Target, creatinine amidohydrolase from Actinomycetes: MPTDLASATSPGLPAGATVLVPVGSIEQHGPHLPLDTDTVIATAVATEAARLLALRDHDVVVAPALAYGSSGEHQDFAGTSSIGTDVLHQVVVELTRSMRTWAARVVLVNAHGGNLTALRGAVRQLTDEGHDVAWVACATEDVDLHAGRTETSLMLHLAPWHVRLDRAEPGNTGTLAELLPAMIAGGVKAVSPNGVLGDPTGASAEEGAVVLASMVGDVVAAVDRSA

Starting nanobody, numbered sequentially along the chain rather than by an antibody scheme: QVQLVESGGGLVQAGGSLRLSCAASGLTFDDYLNGWFRQAPGKEREFVAAIWWSGTAYYADSVKGRFTISRDNSKNTQYLQMNSLKPEDTAVYYCAAFPISEFRYKKNGGYWGQGTQVTVSS

Co-folded model of the target and the binder:
Amino acid sequence: MPTDLASATSPGLPAGATVLVPVGSIEQHGPHLPLDTDTVIATAVATEAARLLALRDHDVVVAPALAYGSSGEHQDFAGTSSIGTDVLHQVVVELTRSMRTWAARVVLVNAHGGNLTALRGAVRQLTDEGHDVAWVACATEDVDLHAGRTETSLMLHLAPWHVRLDRAEPGNTGTLAELLPAMIAGGVKAVSPNGVLGDPTGASAEEGAVVLASMVGDVVAAVDRSA
Amino acid sequence: QVQLVESGGGLVQAGGSLRLSCAASGLTFDDYLNGWFRQAPGKEREFVAAIWWSGTAYYADSVKGRFTISRDNSKNTQYLQMNSLKPEDTAVYYCAAFPISEFRYKKNGGYWGQGTQVTVSS
């Protein structure tokens, strides 16, 4: 079993560990998915990736998630709790600097597209400072933009008691190219009154398990370098 | 200090072309959604074009096929090539850089240039 950082004692940590830090958000996910959907997904991916990496003789530690992310595009919906891009950037920089005093590497496992500016900037800054740091996406953006079939399937697999399928409705099914101008002007609510960018119809726990395995494989591959 | 500085505006005849430039200091354009907006007298600022960090470009319907957004990361500069200009393209053009998630919540959450005038005469 990989080490859970929060429950470990200081002397119990592996020397030279790789730390996986899940990065999520607290933001609206339509009428049927909980506000912490991205955090649940990032944590599940990081935890399973860590289990597999431990089988490959990596010394891996899973940190508590960064549960608040940068979610300003969803701010017109109740429950959305964004810390903004500049603050998230600084949180990642300082957290990583602190971890790197004892860890060999930090890998941020990100489930929310809105965090990308902060993560790219923070990782570049940290890499320029000489830290071994990376970020890896739990990416579904090529299939569903927000709270559609893929995220609904993942949550049916991971946390079915928190999914309100009785409330699930399609939202705006346009492509990012079609929607981006209006979203720049007015956020997600400008293009989707219910907050969904996609269609959750046909979501299933079985599909969620397949998608999860794919995301986990991506993280394992990114961490499992020959150097 | 973050600064975005536009250049390349001016007076041009209908059917003509202009290229706008926007140089940034204090930030790296490649980490942001980069864009151009315009504001005609008496109208609200409207979206013109954006370029994603992946290089994918997006355009308002009124400019598709005529305008091209691009970026030179080595110079930390973005460009708007404007061809087949029409009198209705007359506006002040602003370059901008946005964190991906900050569009609505922080009206000034992105960074903006001071604007460059484009006037298209008939």

All structures and binding effects described here are computational predictions, and none has been measured.

## Variant 1: Y105->S

In the event of Y105->S in the binder's CDR3, affinity for the target will probably stay about where it is. The tyrosine rests against Q75 in a target loop, whereas the shorter serine finds no lasting partner. Nearby, binder S101 loses its hydrogen bond to the backbone of target G114, and binder E102 loses its bond to target S70. These losses seem to cost little, which suggests that the ring's contact with Q75 is dispensable. The starting design remains the current lead.

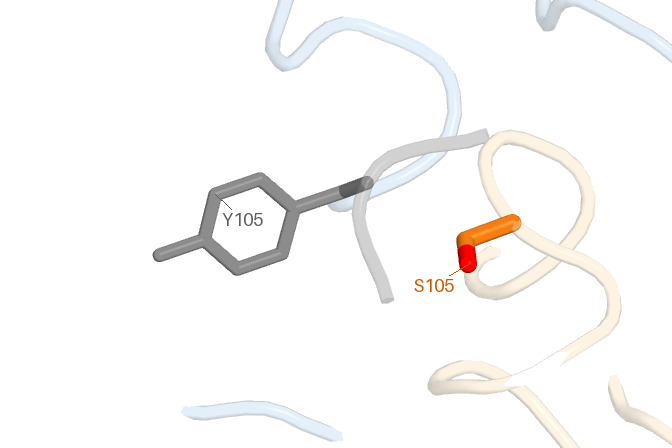
Close-up of Y105->S with the old binder laid onto the new pose, the old side chain gray and the new one orange; target residues, blue in the close-ups, are too distant to be drawn here. Here and below, any dashes link polar atoms that lie close in one sampled model; the text follows the consensus of the predictions, so the two can differ.

## Variant 2: P99->S

Once P99->S is introduced in CDR3, the nanobody is predicted to become a tighter binder. Proline lies against the target's helical residues T85 and T117 but has no hydrogen bond to offer them. Serine keeps the T117 contact and hydrogen-bonds to T85, so a small hydroxyl side chain plausibly suits this spot between threonines. Elsewhere, binder T28 comes to rest on target R124, while binder D31 loses its salt bridge to target R120 and binder E102 its hydrogen bond to target S70. The mutation is carried forward into the current lead.

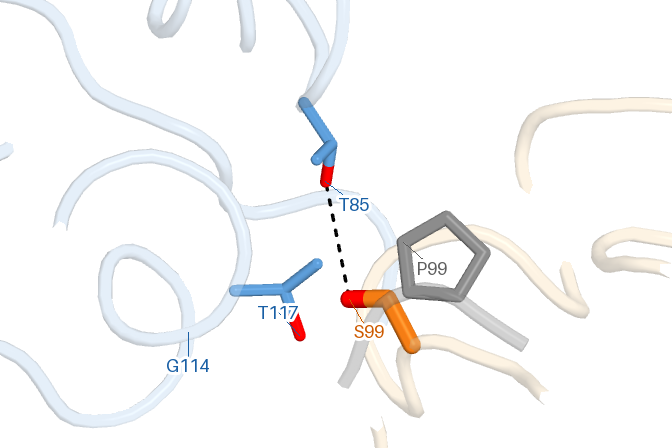
Close-up of P99->S with target residues T85, G114 and T117.

## Variant 3: S101->Y

Given S101->Y in CDR3, the model would expect greatly diminished binding. In the current lead, the serine nestles against target S70 and G114 and hydrogen-bonds to S70, T85 and the G114 backbone, while its own backbone pairs with those of target G72 and E73. With tyrosine, the complex cannot be placed reliably, so there are no new contacts to interpret. A likely explanation is that an aromatic ring is too bulky for such a confined site. The mutation is dropped.

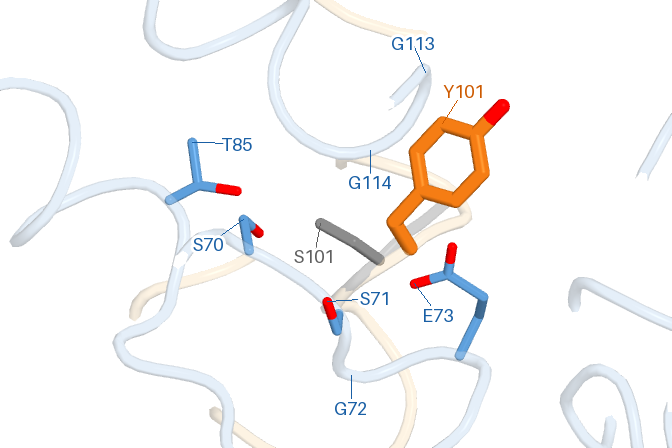
Close-up of S101->Y with target residues S70, S71, G72, E73, T85, G113 and G114.

## Variant 4: S101->Q

In the event of S101->Q at the same position, affinity will probably fall sharply. Glutamine preserves the backbone pairing with target G72 and E73 and presses against S70, E73 and G114, but it makes none of the serine's hydrogen bonds to S70, T85 or G114. Since a flexible polar side chain fares poorly too, size is the likely problem it shares with tyrosine: the binder's backbone runs so close to the target here that little room is left. The current lead keeps S101.

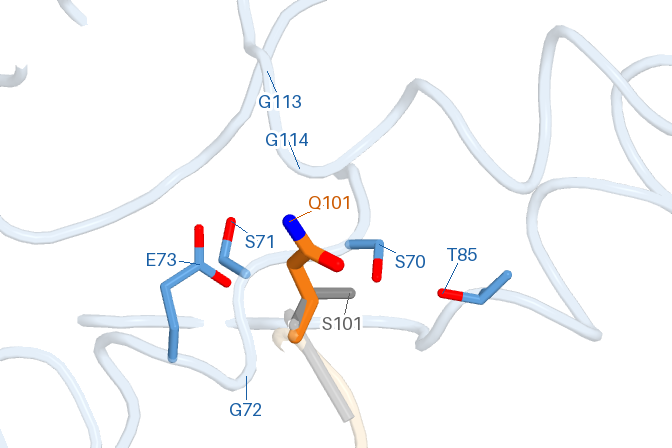
Close-up of S101->Q with target residues S70, S71, G72, E73, T85, G113 and G114.

## Variant 5: W52->F

Once W52->F is introduced in CDR2, the nanobody is expected to bind more tightly. The tryptophan has no persistent target contact in the current lead, while phenylalanine settles against L176 on a target helix. The smaller, wholly nonpolar ring probably fits this hydrophobic surface more easily. Binder S101 gives up its hydrogen bond to the backbone of target G114, a loss that appears affordable. F52 joins S99 in the current lead.

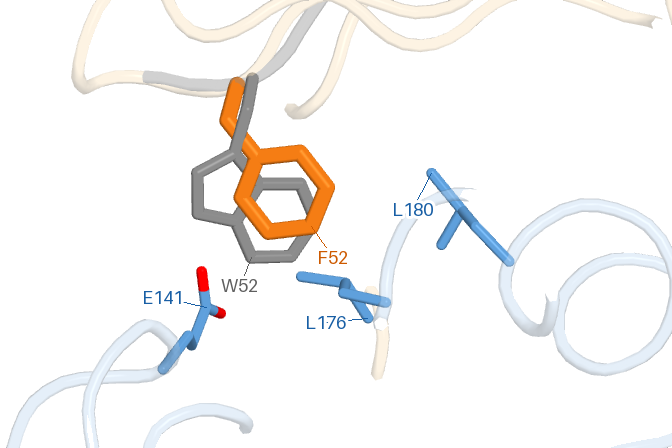
Close-up of W52->F with target residues E141, L176 and L180.

## Variant 6: S99->M

Given S99->M in CDR3, the model would expect binding to be much weaker. Methionine still touches target T117 but loses both the hydrogen bond and the packing that serine has with T85. Farther off, binder F47 parts from target I184 and binder Y58 from target L180. The long side chain may nudge the nanobody out of register, which would fit with this position preferring compact serine to either proline or methionine. S99 stays.

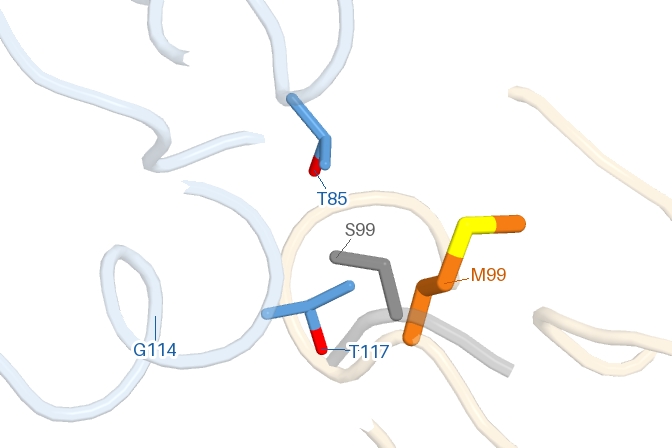
Close-up of S99->M with target residues T85, G114 and T117.

## Variant 7: Y32->L

In the event of Y32->L in CDR1, affinity is likely to drop steeply. The tyrosine leans on target T117, and the leucine variant yields no trustworthy bound arrangement. That modest contact does not by itself explain so large an effect. The flat ring may also support the shape of the binder's loops in a way that branched leucine cannot, but this is conjecture. The current lead retains Y32.

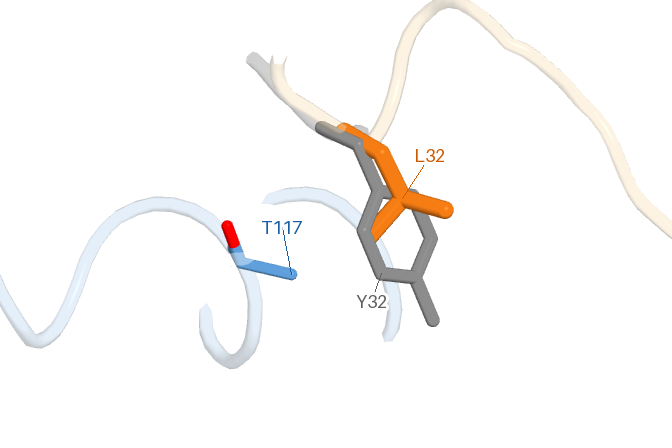
Close-up of Y32->L with target residue T117.

## Variant 8: D31->E

Once D31->E is introduced in CDR1, the nanobody becomes a far weaker binder in the prediction. Like aspartate, glutamate hydrogen-bonds to target T117 through its backbone, lies against R120 and forms a salt bridge with R124. It also adds packing against G121 and R124, while binder T28 loses its contact with R124. The contacts give no clear reason for so large a decline, although the extra methylene may crowd the target helix. Keeping the charge does not appear to be enough, and D31 is retained.

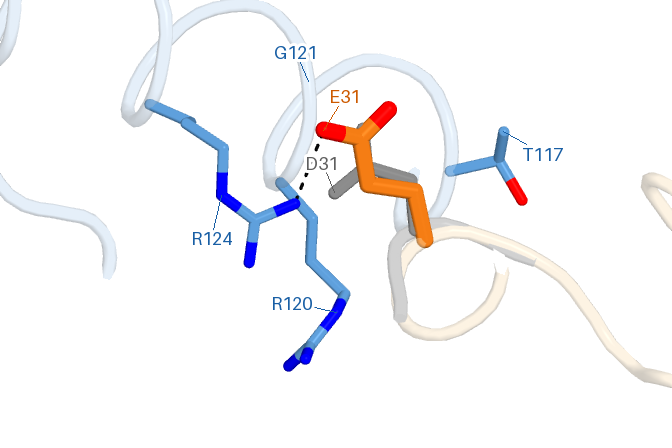
Close-up of D31->E with target residues T117, R120, G121 and R124.

## Variant 9: S101->G

Given S101->G in CDR3, the model would expect greatly improved binding. In the current lead, serine touches target S70, S71 and G114, hydrogen-bonds to T85 and pairs its backbone with G72. Glycine gives up the side-chain contacts and pairs its backbone with both G72 and E73. Its neighbors gain as well: binder I100 meets target G113, binder R104 forms a backbone hydrogen bond with target I184, and binder K106 rests on target A185.

Removing the side chain probably lets CDR3 sit closer or bend more favorably. This agrees with the tyrosine and glutamine variants, and it implies that room matters more here than the serine's hydrogen bonding. G101 enters the current lead alongside F52 and S99.

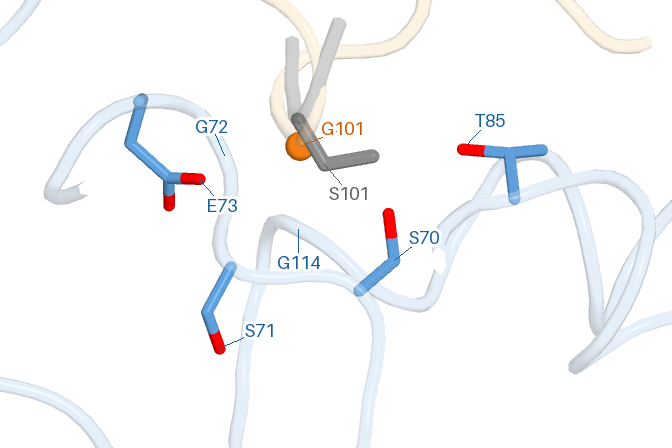
Close-up of S101->G with target residues S70, S71, G72, E73, T85 and G114.

## Variant 10: F103->L

In the event of F103->L in CDR3, affinity will probably decrease. Phenylalanine covers a hydrophobic patch formed by target L180, M183 and I184. Leucine keeps only I184 from that patch and touches E73 instead. The loop's other contacts shift too: binder I100 trades target G113 for E73, binder G101 loses its backbone bond to E73 and gains one to S70, and binder R104 leaves target Q75. The likely cost is poorer coverage of the nonpolar patch, so the current lead keeps F103.

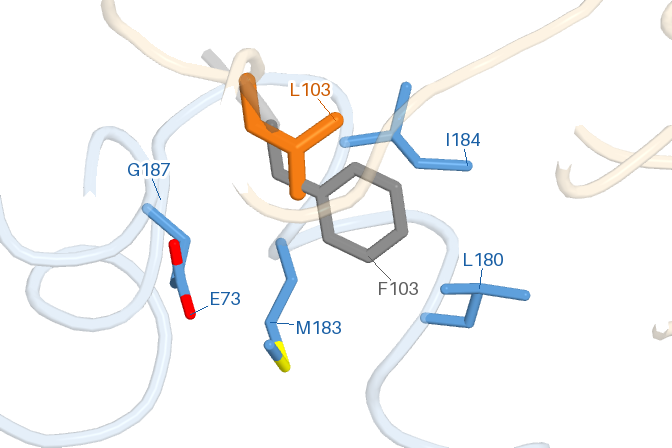
Close-up of F103->L with target residues E73, L180, M183, I184 and G187.

## Variant 11: F52->D

Once F52->D is introduced in CDR2, the nanobody is predicted to bind far more weakly. Phenylalanine now lies against both L176 and L180 of the target, and aspartate holds on to neither. A short, charged side chain is a poor partner for leucines, and as with tryptophan, lacking this packing goes with a lower predicted affinity. Among other shifts, binder E102 comes close to the like-charged target D86 and binder G101 loses its backbone bond to target E73. A new salt bridge from binder D30 to target R124 does not appear to compensate. F52 stays.

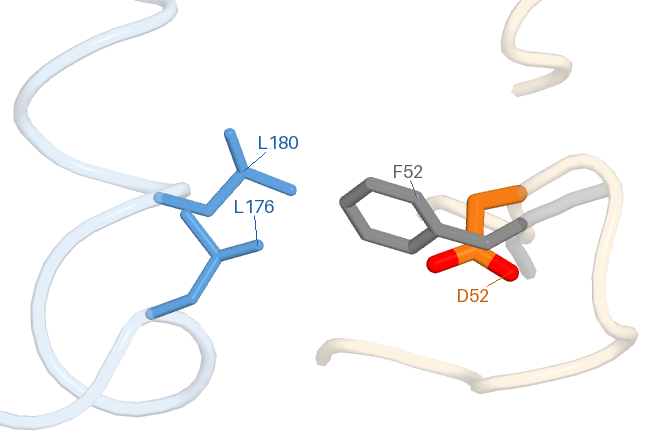
Close-up of F52->D with target residues L176 and L180.

## Variant 12: Y111->H

Given Y111->H in CDR3, the model would expect essentially unaltered binding. The tyrosine only grazes target D86, and histidine makes no sustained contact, as one might expect at the rim of an interface. Target R124 swaps a hydrogen bond with binder T28 for a salt bridge with binder D30, with no apparent net effect. The mutation is not carried forward.

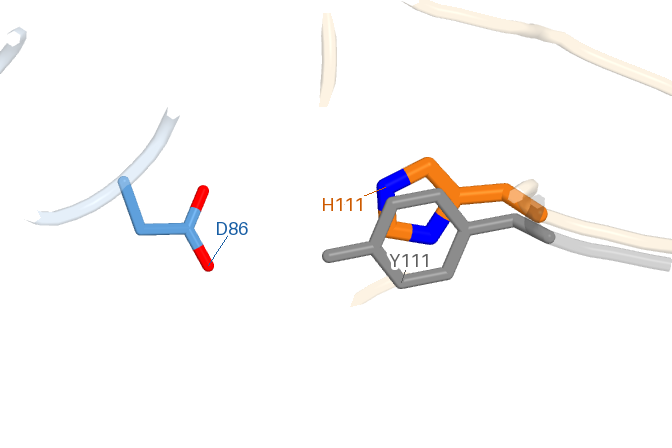
Close-up of Y111->H with target residue D86.

## Variant 13: R104->I

In the event of R104->I in CDR3, a large loss of affinity is probable. Arginine forms a salt bridge with target D76, lies along Q75 and G186, and bonds to I184 backbone to backbone. Isoleucine merely rests against I184. Binder I100 and K106 also lose their respective contacts with target G113 and A185. The position seems to need arginine's reach and positive charge to engage the acidic loop, and a short hydrophobic side chain supplies neither. R104 is retained.

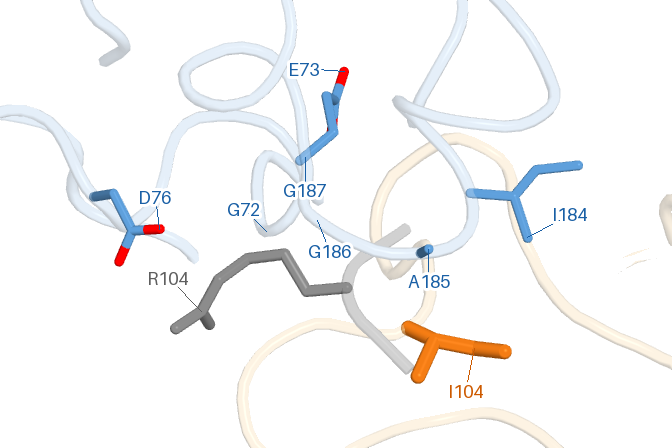
Close-up of R104->I with target residues G72, E73, D76, I184, A185, G186 and G187.

## Variant 14: W53->R

Once W53->R is introduced in CDR2, the nanobody is expected to become a much weaker binder. Tryptophan sits against target L116 and R120. Arginine loses L116 and, although it still touches R120, places a positive charge right beside it. Binder D30 also loses both its salt bridge and its backbone hydrogen bond to R120. Repulsion and lost hydrophobic packing probably outweigh the gains elsewhere, such as binder L33 meeting target L180. The current lead keeps W53.

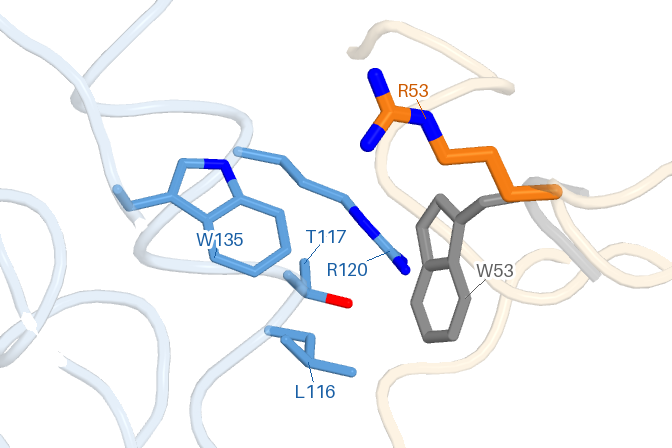
Close-up of W53->R with target residues L116, T117, R120 and W135.

## Variant 15: F103->Y

Given F103->Y in CDR3, the model would expect diminished binding. Tyrosine keeps target I184 but leaves L180 and M183, instead touching E73 and A185 through G187 and hydrogen-bonding to the backbones of A185 and G186. Binder I100 comes away from target G113 and G114, and binder G101 exchanges its backbone bond to E73 for bonds to S70 and S71. Leucine also abandons L180 and M183, so covering that patch seems to matter more than acquiring new polar contacts. F103 stays.

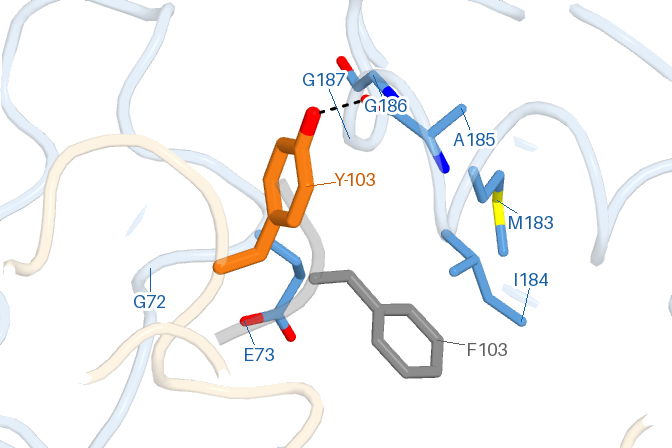
Close-up of F103->Y with target residues G72, E73, M183, I184, A185, G186 and G187.

## The resulting design

The best design overall carries W52->F, P99->S and S101->G. It is predicted to bind far better than the starting nanobody, and its interface is modelled with confidence.

Final sequence: QVQLVESGGGLVQAGGSLRLSCAASGLTFDDYLNGWFRQAPGKEREFVAAIFWSGTAYYADSVKGRFTISRDNSKNTQYLQMNSLKPEDTAVYYCAAFSIGEFRYKKNGGYWGQGTQVTVSS

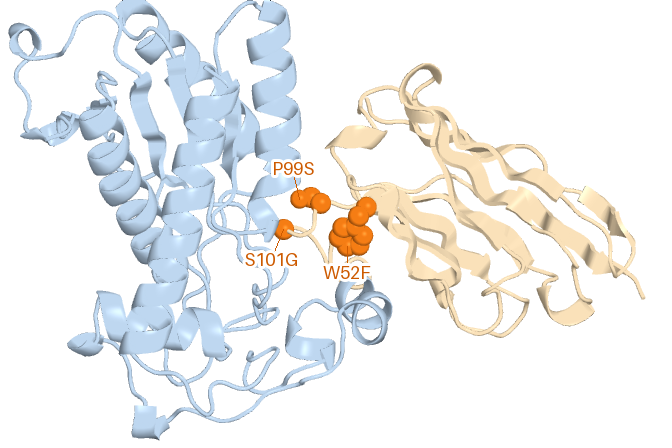
The whole final complex, with the target in pale blue, the binder in pale orange and the side chains that differ from the start as orange spheres.

## What this target wants from a binder

The predictions favor a CDR3 that is compact where it runs closest to the target. Binder position 101 does best as glycine, pairing its backbone with target G72 and E73, and position 99 as serine, hydrogen-bonding to target T85. Long or bulky side chains are best avoided at both.

On the hydrophobic face from target L176 to I184, the predictions favor phenylalanine at binder positions 52 and 103, ahead of tryptophan or aspartate at the former and leucine or tyrosine at the latter. Binder F37, F47, Y58 and F98 also cover this face, although no variant tests them.

The target's charged regions call for complementary partners: binder R104 for target D76, and binder D30 and D31 for target R120 and R124, with the short aspartate preferred to glutamate at 31. Beside them, the predictions favor aromatic rings at binder Y32 and W53, against target T117 and L116 respectively, and argue against a positive charge next to R120. Binder positions 105 and 111 appear more tolerant, though 105 is tested only in the starting design and contacts target I184 and A185 in the final one.